# Refining a minibinder against urease accessory protein UreE

The target is a urease accessory protein UreE C-terminal domain-containing protein from Verrucomicrobiota.

Target sequence: MHLITTHFHDIPESKTRIPLKIDRRKLAKRRFRATADDGTDFGFDLPHPLKHGTPFHQTDEAVYLIDQAPEPVLRIEIADAEQAALYGWMIGNMHFKAAFESNAILAEDDPAVRQMLERSDIPFEEATAVFQPPSNAAAHHHH

Starting binder sequence: GRPLSDEELRREARRVARRAARVVVRAAREEYGIDVEIDDYALENAVYGFRNVVRNRGPFEPERLERALRRALRGFVEELAQ

In silico complex, binder last:
């Protein structure tokens, strides 16, 4: 088992890319174990969670990359910065995570979020995406 | 002026968002007699949403964020008061 305490940025073009498939919640942990698609076992002990697509290990023949699993999301188009602030607040007030794109907000696909959007007459689209909500200091509060 | 860094934008946006929240909380007590808590996590989401659009479509105008949040939070308080 390989211990991973750091990562790198360059992805060698000559090497075979081997994904390590992992869901968002597991990837968010400081310490975890996971197996890459070739069966290679890794232990992670990182100061910050790795992002999707990050290279973290290489051999002479291969480079290993985080391959975060896509998950169901609700995609909400936004018209301007004021609307982005409003929708971001509404989702956060319900204690759900959101990710922010230039023209849209992605929200967790949860029945409560869906119902809020429907009640508010806010259009949304069902989608599947690699969901990367920002870290938030307030999100470290106990539940 | 000169472009703000991501950290400067985040800091300024938080400053005005917290100010908007404080104004609305005071108004809710004075006008409706209700104690309202504005969740910091919710304010951070609003800050991220606003910042992300402004950074891609500029310019950053903290007064726009503050006005937008005051309007949104007043609407929330008015619904609670019904």
């Amino acid at each position: 088992m390989h211990l991973i305490t750091t990562h790198f940025h360059d992805i060698p073009e000559s090497k075979t890319r081997i994904p390590l498939k992992i869901d968002r919640r597991k990837l968010a942990k400081r310490r975890f174990r996971a197996t890459a698609d070739d069966g290679t076992d890794f232990g992670f002990d990182l100061p910050h969670p790795l992002k999707h697509g990050t290279p973290f290990h290489q051999t002479d023949e291969a480079v290993y990359l985080i391959d975060q699993a896509p998950e169901p999301v609700l995609r909400i188009e936004i018209a301007d910065a004021e609307q982005a602030a409003l929708y971001g607040w509404m989702i956060g007030n319900m204690h759900f995570k959101a990710a922010f794109e230039s023209n849209a907000i992605l929200a967790e696909d949860d029945p409560a979020v869906r119902q809020m959007l429907e009640r508010s007459d806010i259009p949304f689209e069902e989608a599947t995406a690699v969901f990367q909500p920002p870290s938030n200091a307030a999100a470290h509060h106990h539940h | 002026g000169r472009p703000l860094s991501d950290e400067e934008l985040r800091r300024e946006a938080r400053r005005v968002a917290r100010r908007a929240a404080r104004v609305v909380v005071r108004a809710a007590r004075e006008e409706y007699g209700i104690d309202v808590e504005i969740d910091d996590y919710a304010l951070e989401n609003a800050v991220y949403g606003f910042r992300n659009v402004v950074r891609n479509r500029g310019p950053f105008e903290p007064e726009r964020l503050e006005r937008a949040l005051r309007r949104a939070l007043r609407g929330f308080v008015e619904e609670l008061a019904q």

All structures and effects here come from computing and comparing models of the complex, not from measurement.

## 1. A46->V

The mutation A46->V is predicted to be strongly deleterious, so the starting design remains the parent sequence. In the binder's second helix, A46 rests against target A85 and W89. With valine, the binder can no longer be placed reliably on the target. Valine branches close to the backbone, and its extra methyl groups probably do not fit where the helices meet.

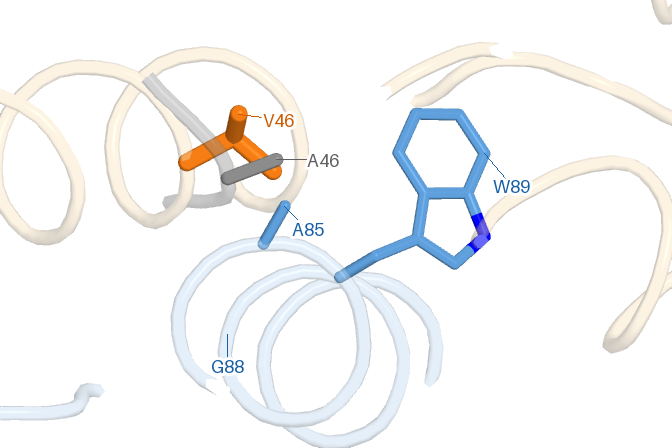
A46->V beside target A85, G88 and W89, with the old side chain gray, the new one orange and target residues blue. Here and below, any dashes link polar atoms that lie close in one sampled model; a bond that most other predictions lack is treated as absent in the text.

## 2. Y41->I and N52->H

The variant combining Y41->I and N52->H, both in helix 2, underperforms in silico and is dropped. Binder Y41 lies against target G92, N136 and A139 and hydrogen-bonds to the F96 backbone. Isoleucine touches G92, H95 and K97 but has no hydroxyl to offer. Binder H52 keeps the asparagine's contacts with target F100 and adds E101, while binder N45 gains backbone hydrogen bonds but leaves F100. Either mutation could be responsible.

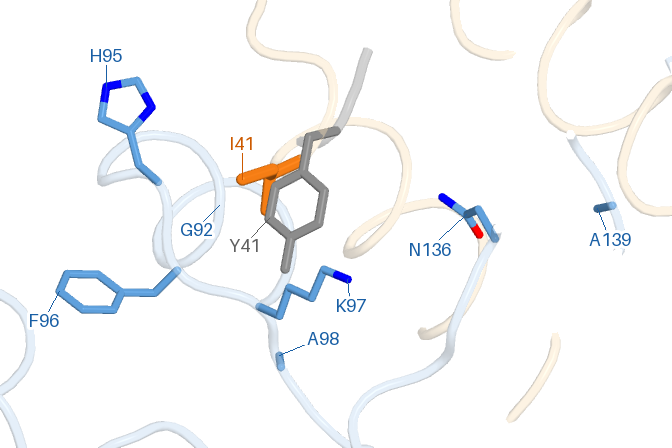
Y41->I among target G92, H95, F96, K97, N136 and A139.

## 3. N52->R and V54->F

With N52->R and V54->F, predicted affinity falls, and the parent sequence stands. Binder N52 hydrogen-bonds to the backbone of target F100, and binder V54 only grazes target A81. Both replacements are much larger and may crowd the interface, but the modelled complex is too uncertain to show their contacts.

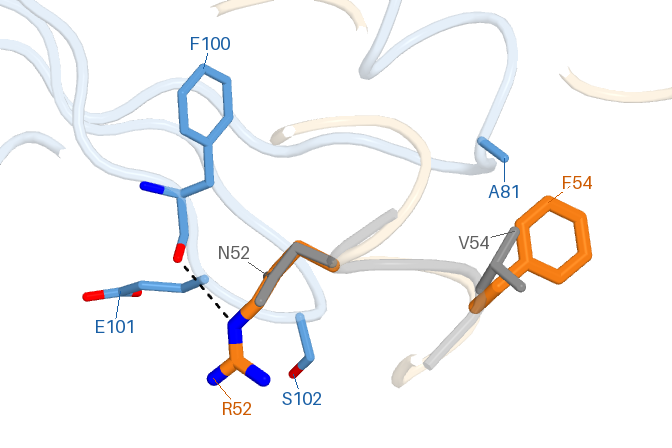
N52->R and V54->F with target A81, F100, E101 and S102.

## 4. E44->Y and Y48->F

Pairing E44->Y with Y48->F is expected to reduce affinity, and neither is kept. Binder position 44 shifts from target N136 to A138, while F48 preserves the tyrosine's packing against target F100 and P134. Binder N52 also loses its hydrogen bond to the F100 backbone, which may contribute, although the mutations' effects cannot be separated.

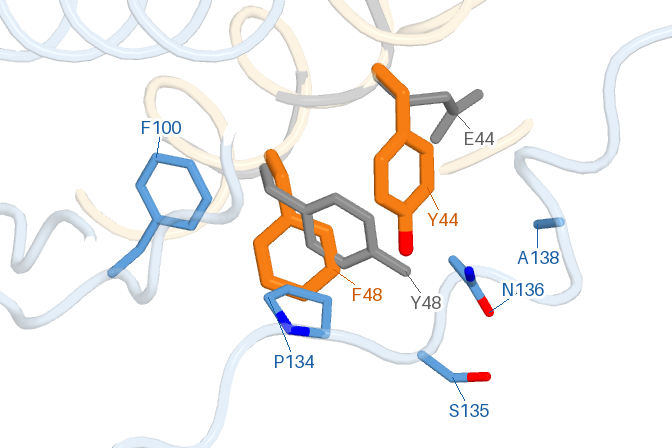
E44->Y and Y48->F near target F100, P134, N136 and A138.

## 5. Y48->H

The Y48->H variant outperforms the parent sequence in silico and takes its place. Histidine still sits against target F100 and P134 and adds a hydrogen bond to target N136, although binder Y41 loses touch with target A139. A compact, polar ring plausibly suits a spot where hydrophobic side chains border a polar loop.

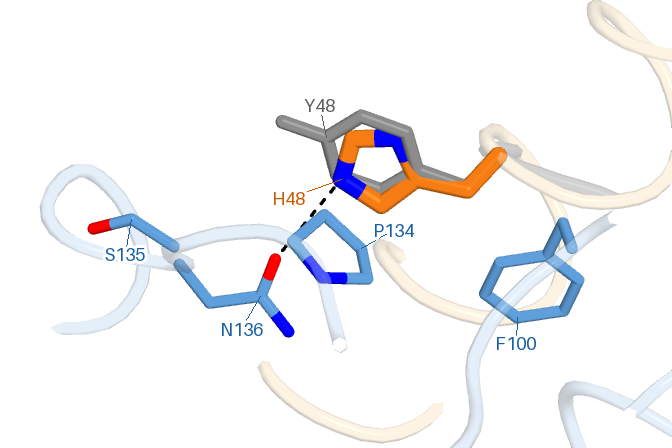
Y48->H alongside target F100, P134, S135 and N136.

## 6. Y41->D

Y41->D is predicted to be harmful and is discarded. Tyrosine spans target G92 and N136, whereas the short, charged aspartate hardly reaches N136. Binder D39 also loses its hydrogen bond to target H95, and new contacts at binder N45, N56 and A72 apparently do not compensate. Since the isoleucine variant also falls short, the long aromatic side chain seems useful here.

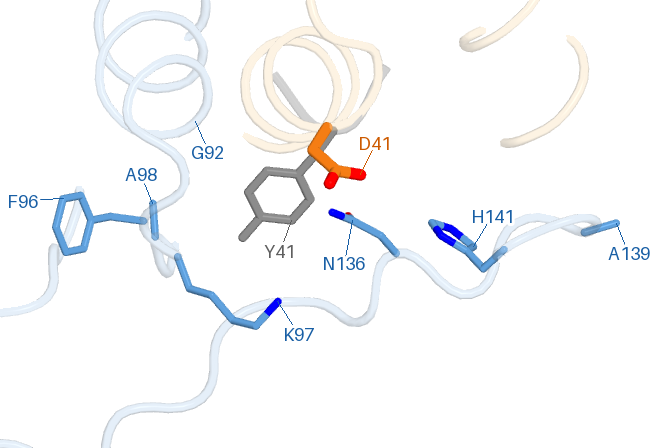
Y41->D with target G92, F96, K97 and N136.

## 7. F50->Y and N52->S

When F50->Y and N52->S are made together, predicted affinity rises, and both join H48 in the parent sequence. Binder Y50 covers target A81 and A85 as phenylalanine does. Binder S52, like the asparagine in this background, touches target F100 and hydrogen-bonds to the E101 backbone. These unchanged contacts do not explain the gain, and neither mutation can be credited alone.

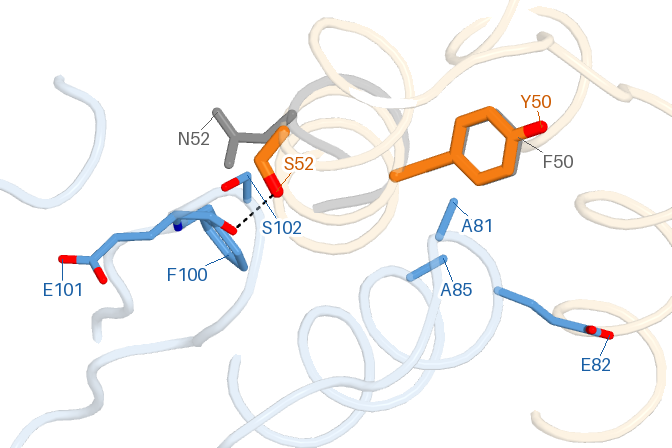
F50->Y and N52->S with target A81, A85, F100 and E101.

## 8. A46->I

A46->I is expected to reduce affinity sharply and is not retained. Alanine's close fit against target A85 and W89 gives way to a complex with no dependable arrangement. Isoleucine is branched like valine and larger still, supporting the inference that this position has room only for a very small side chain.

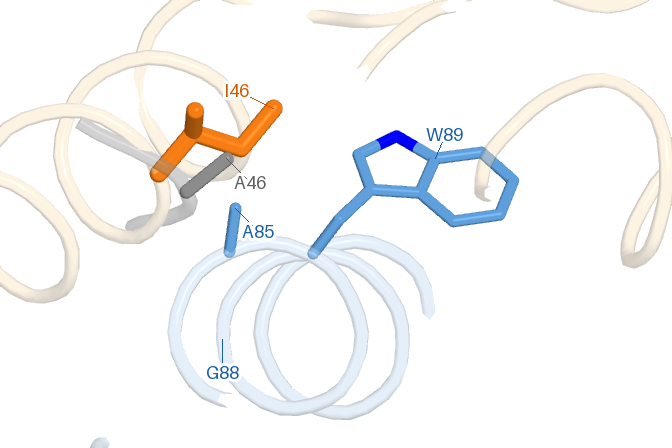
A46->I next to target A85, G88 and W89.

## 9. L43->F

The helix 2 variant L43->F underperforms in silico by a wide margin, leaving the parent sequence unchanged. Leucine and phenylalanine both merely brush target W89, so the added ring finds no substantial aromatic packing. The contacts do not account for so large a loss.

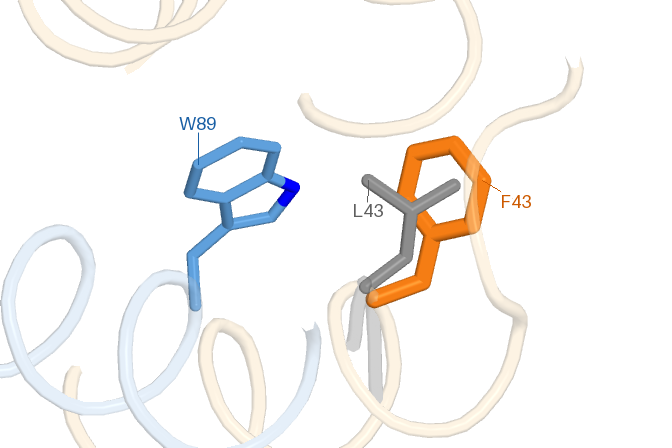
L43->F and target W89.

## 10. A42->T and S52->A

Together, A42->T and S52->A are predicted to be very harmful, and both are set aside. Binder T42 keeps alanine's contacts with target W89, G92 and N93 and adds a hydrogen bond to W89. Binder A52, lacking a hydroxyl, gives up the bond to the target E101 backbone. Binder D39 and N45 also lose their bonds to target H95 and G88, respectively, suggesting a disturbance that outweighs the new bond.

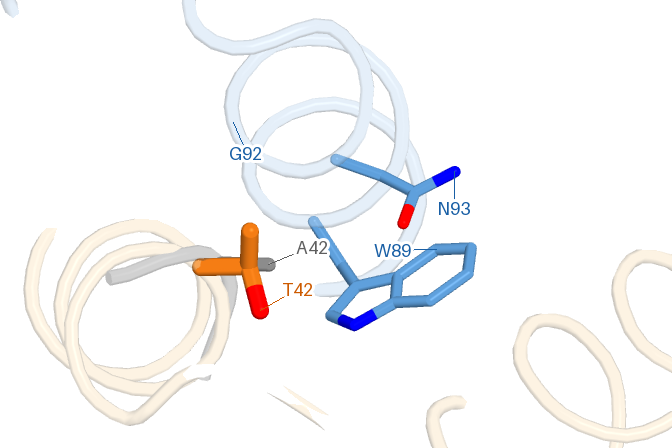
A42->T against target W89, G92 and N93.

## 11. A42->T

With A42->T alone, predicted affinity falls steeply, so A42 stays. Alanine nestles among target W89, G92 and N93, while the threonine variant yields no trustworthy placement. This mutation is therefore damaging even with binder S52 intact. Target G92 has no side chain and probably allows an approach too close for a branched residue.

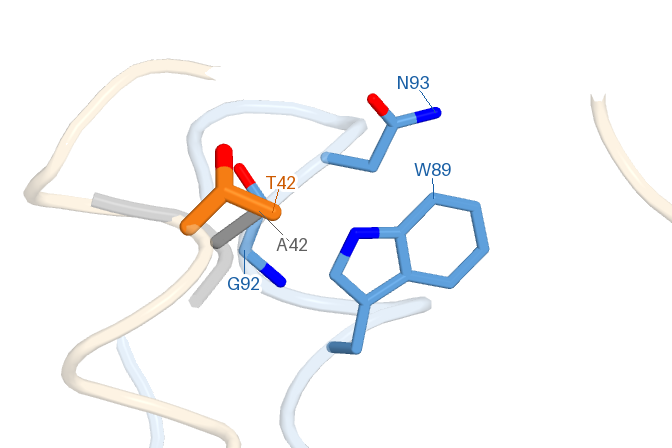
A42->T with target W89, G92 and N93 around it.

## 12. A46->V

Retested in the current parent sequence, A46->V is again predicted to be highly deleterious and is rejected. Alanine contacts target A85 and W89, but with valine the binding geometry is once more uncertain. The mutations at binder positions 48, 50 and 52 do not appear to have made room here.

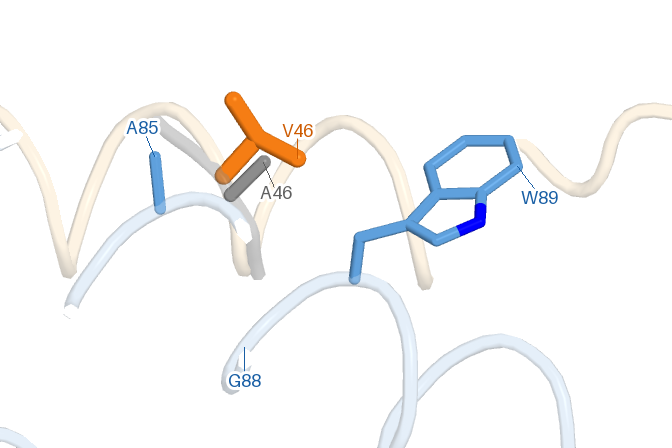
A46->V facing target A85, G88 and W89.

## 13. H48->V

H48->V is expected to reduce affinity, so histidine is retained. In this parent sequence, binder H48 touches target F100 and P134, though its earlier bond to N136 is not seen. Valine reaches only F100, and binder R57 loses its hydrogen bond to the target S102 backbone. A ring's reach toward P134 is likely part of histidine's value.

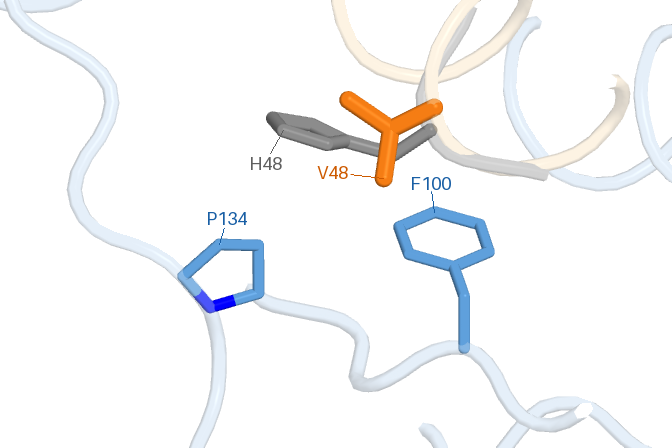
H48->V beside target F100 and P134.

## 14. V53->I and V54->F

The variant carrying V53->I and V54->F greatly underperforms in silico and is not pursued. Binder I53 adds target I78 to valine's contacts with D80 and A81, and binder F54 presses on A81, which V54 only skims. Meanwhile, binder R57 loses its bond to the target S102 backbone. The added bulk may displace this end of helix 2. Both variants containing V54->F fare poorly, but neither isolates it.

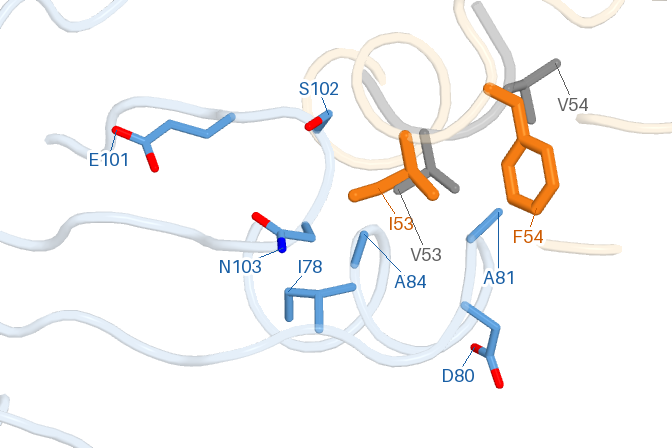
V53->I and V54->F near target I78, D80, A81 and S102.

## 15. L73->I

L73->I, in the binder's third helix, is predicted to be beneficial and enters the parent sequence. Both isomers lie against target W89, so the contacts reveal no clear cause. Isoleucine may fit the tryptophan or the binder's own core more comfortably while keeping the position hydrophobic.

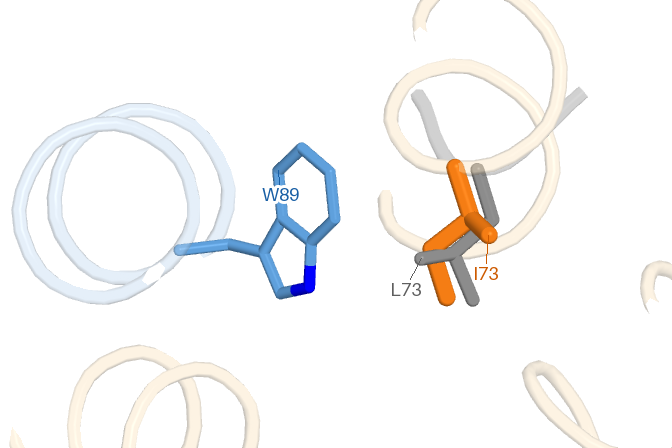
L73->I next to target W89.

## 16. G49->A

G49->A is predicted to be neutral, and the parent sequence keeps glycine. This helix 2 residue makes only glancing contact with target A84, A85 and F100. Alanine's methyl group settles against A84 and F100, and binder I38 picks up target W89. There seems to be space for a methyl group, with no evident reward for filling it.

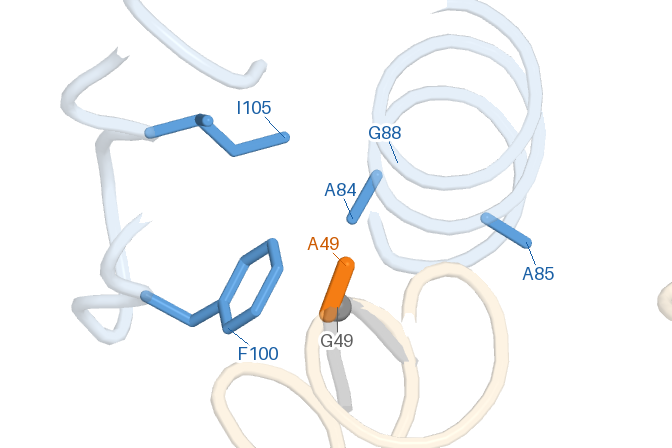
G49->A among target A84, A85, G88 and F100.

## 17. A72->V

The helix 3 mutation A72->V is predicted to be harmless but brings no gain, so it is not carried forward. Alanine scarcely reaches target L86 and W89, whereas valine makes fuller contact with both. Unlike binder position 46, this site apparently has enough slack for a small branched residue.

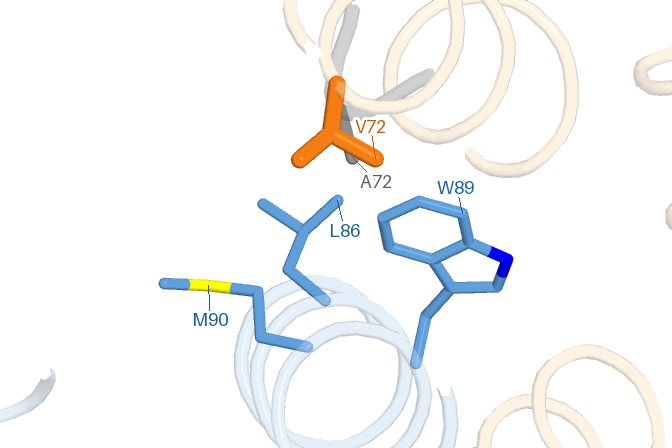
A72->V with target L86, W89 and M90.

## 18. A72->L

With A72->L, predicted affinity falls, and alanine remains. Leucine also closes the gap to target L86 and W89, and binder I38 gains contact with W89, but binder A42 comes away from target G92. Given that valine is tolerated, the longer leucine may overfill the space and lift helix 2.

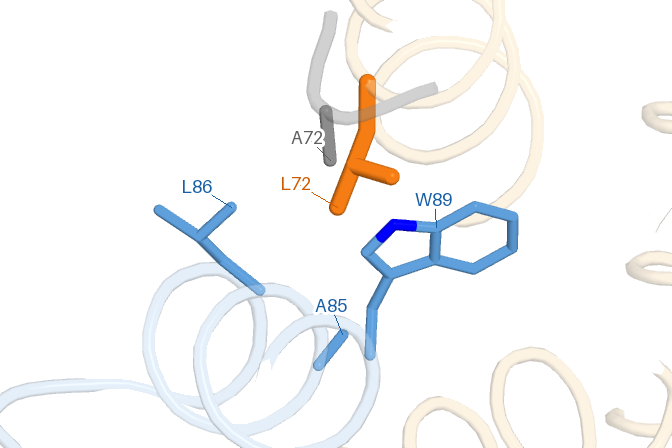
A72->L with target A85, L86 and W89.

## The final design and what the target favors

The best design carries Y48->H, F50->Y, N52->S and L73->I. It far outperforms the starting design in silico, and its interface is predicted with confidence.

Final binder sequence: GRPLSDEELRREARRVARRAARVVVRAAREEYGIDVEIDDYALENAVHGYRSVVRNRGPFEPERLERALRRAIRGFVEELAQ

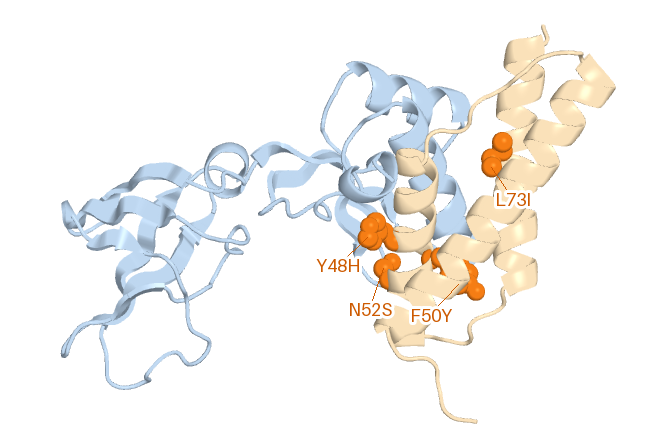
The whole final complex, with the target pale blue, the binder pale orange and side chains that differ from the start as orange spheres.

The predictions favor a binder helix lying close against the target helix that bears A85, G88, W89 and G92. Alanine suits binder positions 42 and 46 at the heart of this contact, while hydrophobic I73 and F76 from helix 3 flank target W89.

Around that center, the models favor rings: binder Y41 against target G92 and H95, H48 across target F100 and P134, and Y50 over target A81 and A85. Polar binder side chains hydrogen-bond to the target backbone: Y41 to F96, N45 to G88, S52 to E101 and R57 to S102. Binder D39 bonds to target H95, and binder R64 forms a salt bridge with target E82.

The predictions argue against branched residues at binder positions 42 and 46, losing the ring at 41 or 48, phenylalanine at 43, leucine at 72, and enlarging 53 and 54 together. Extra contact alone does not reliably raise predicted affinity on this surface, where the favored mutations are modest ones that preserve the close fit.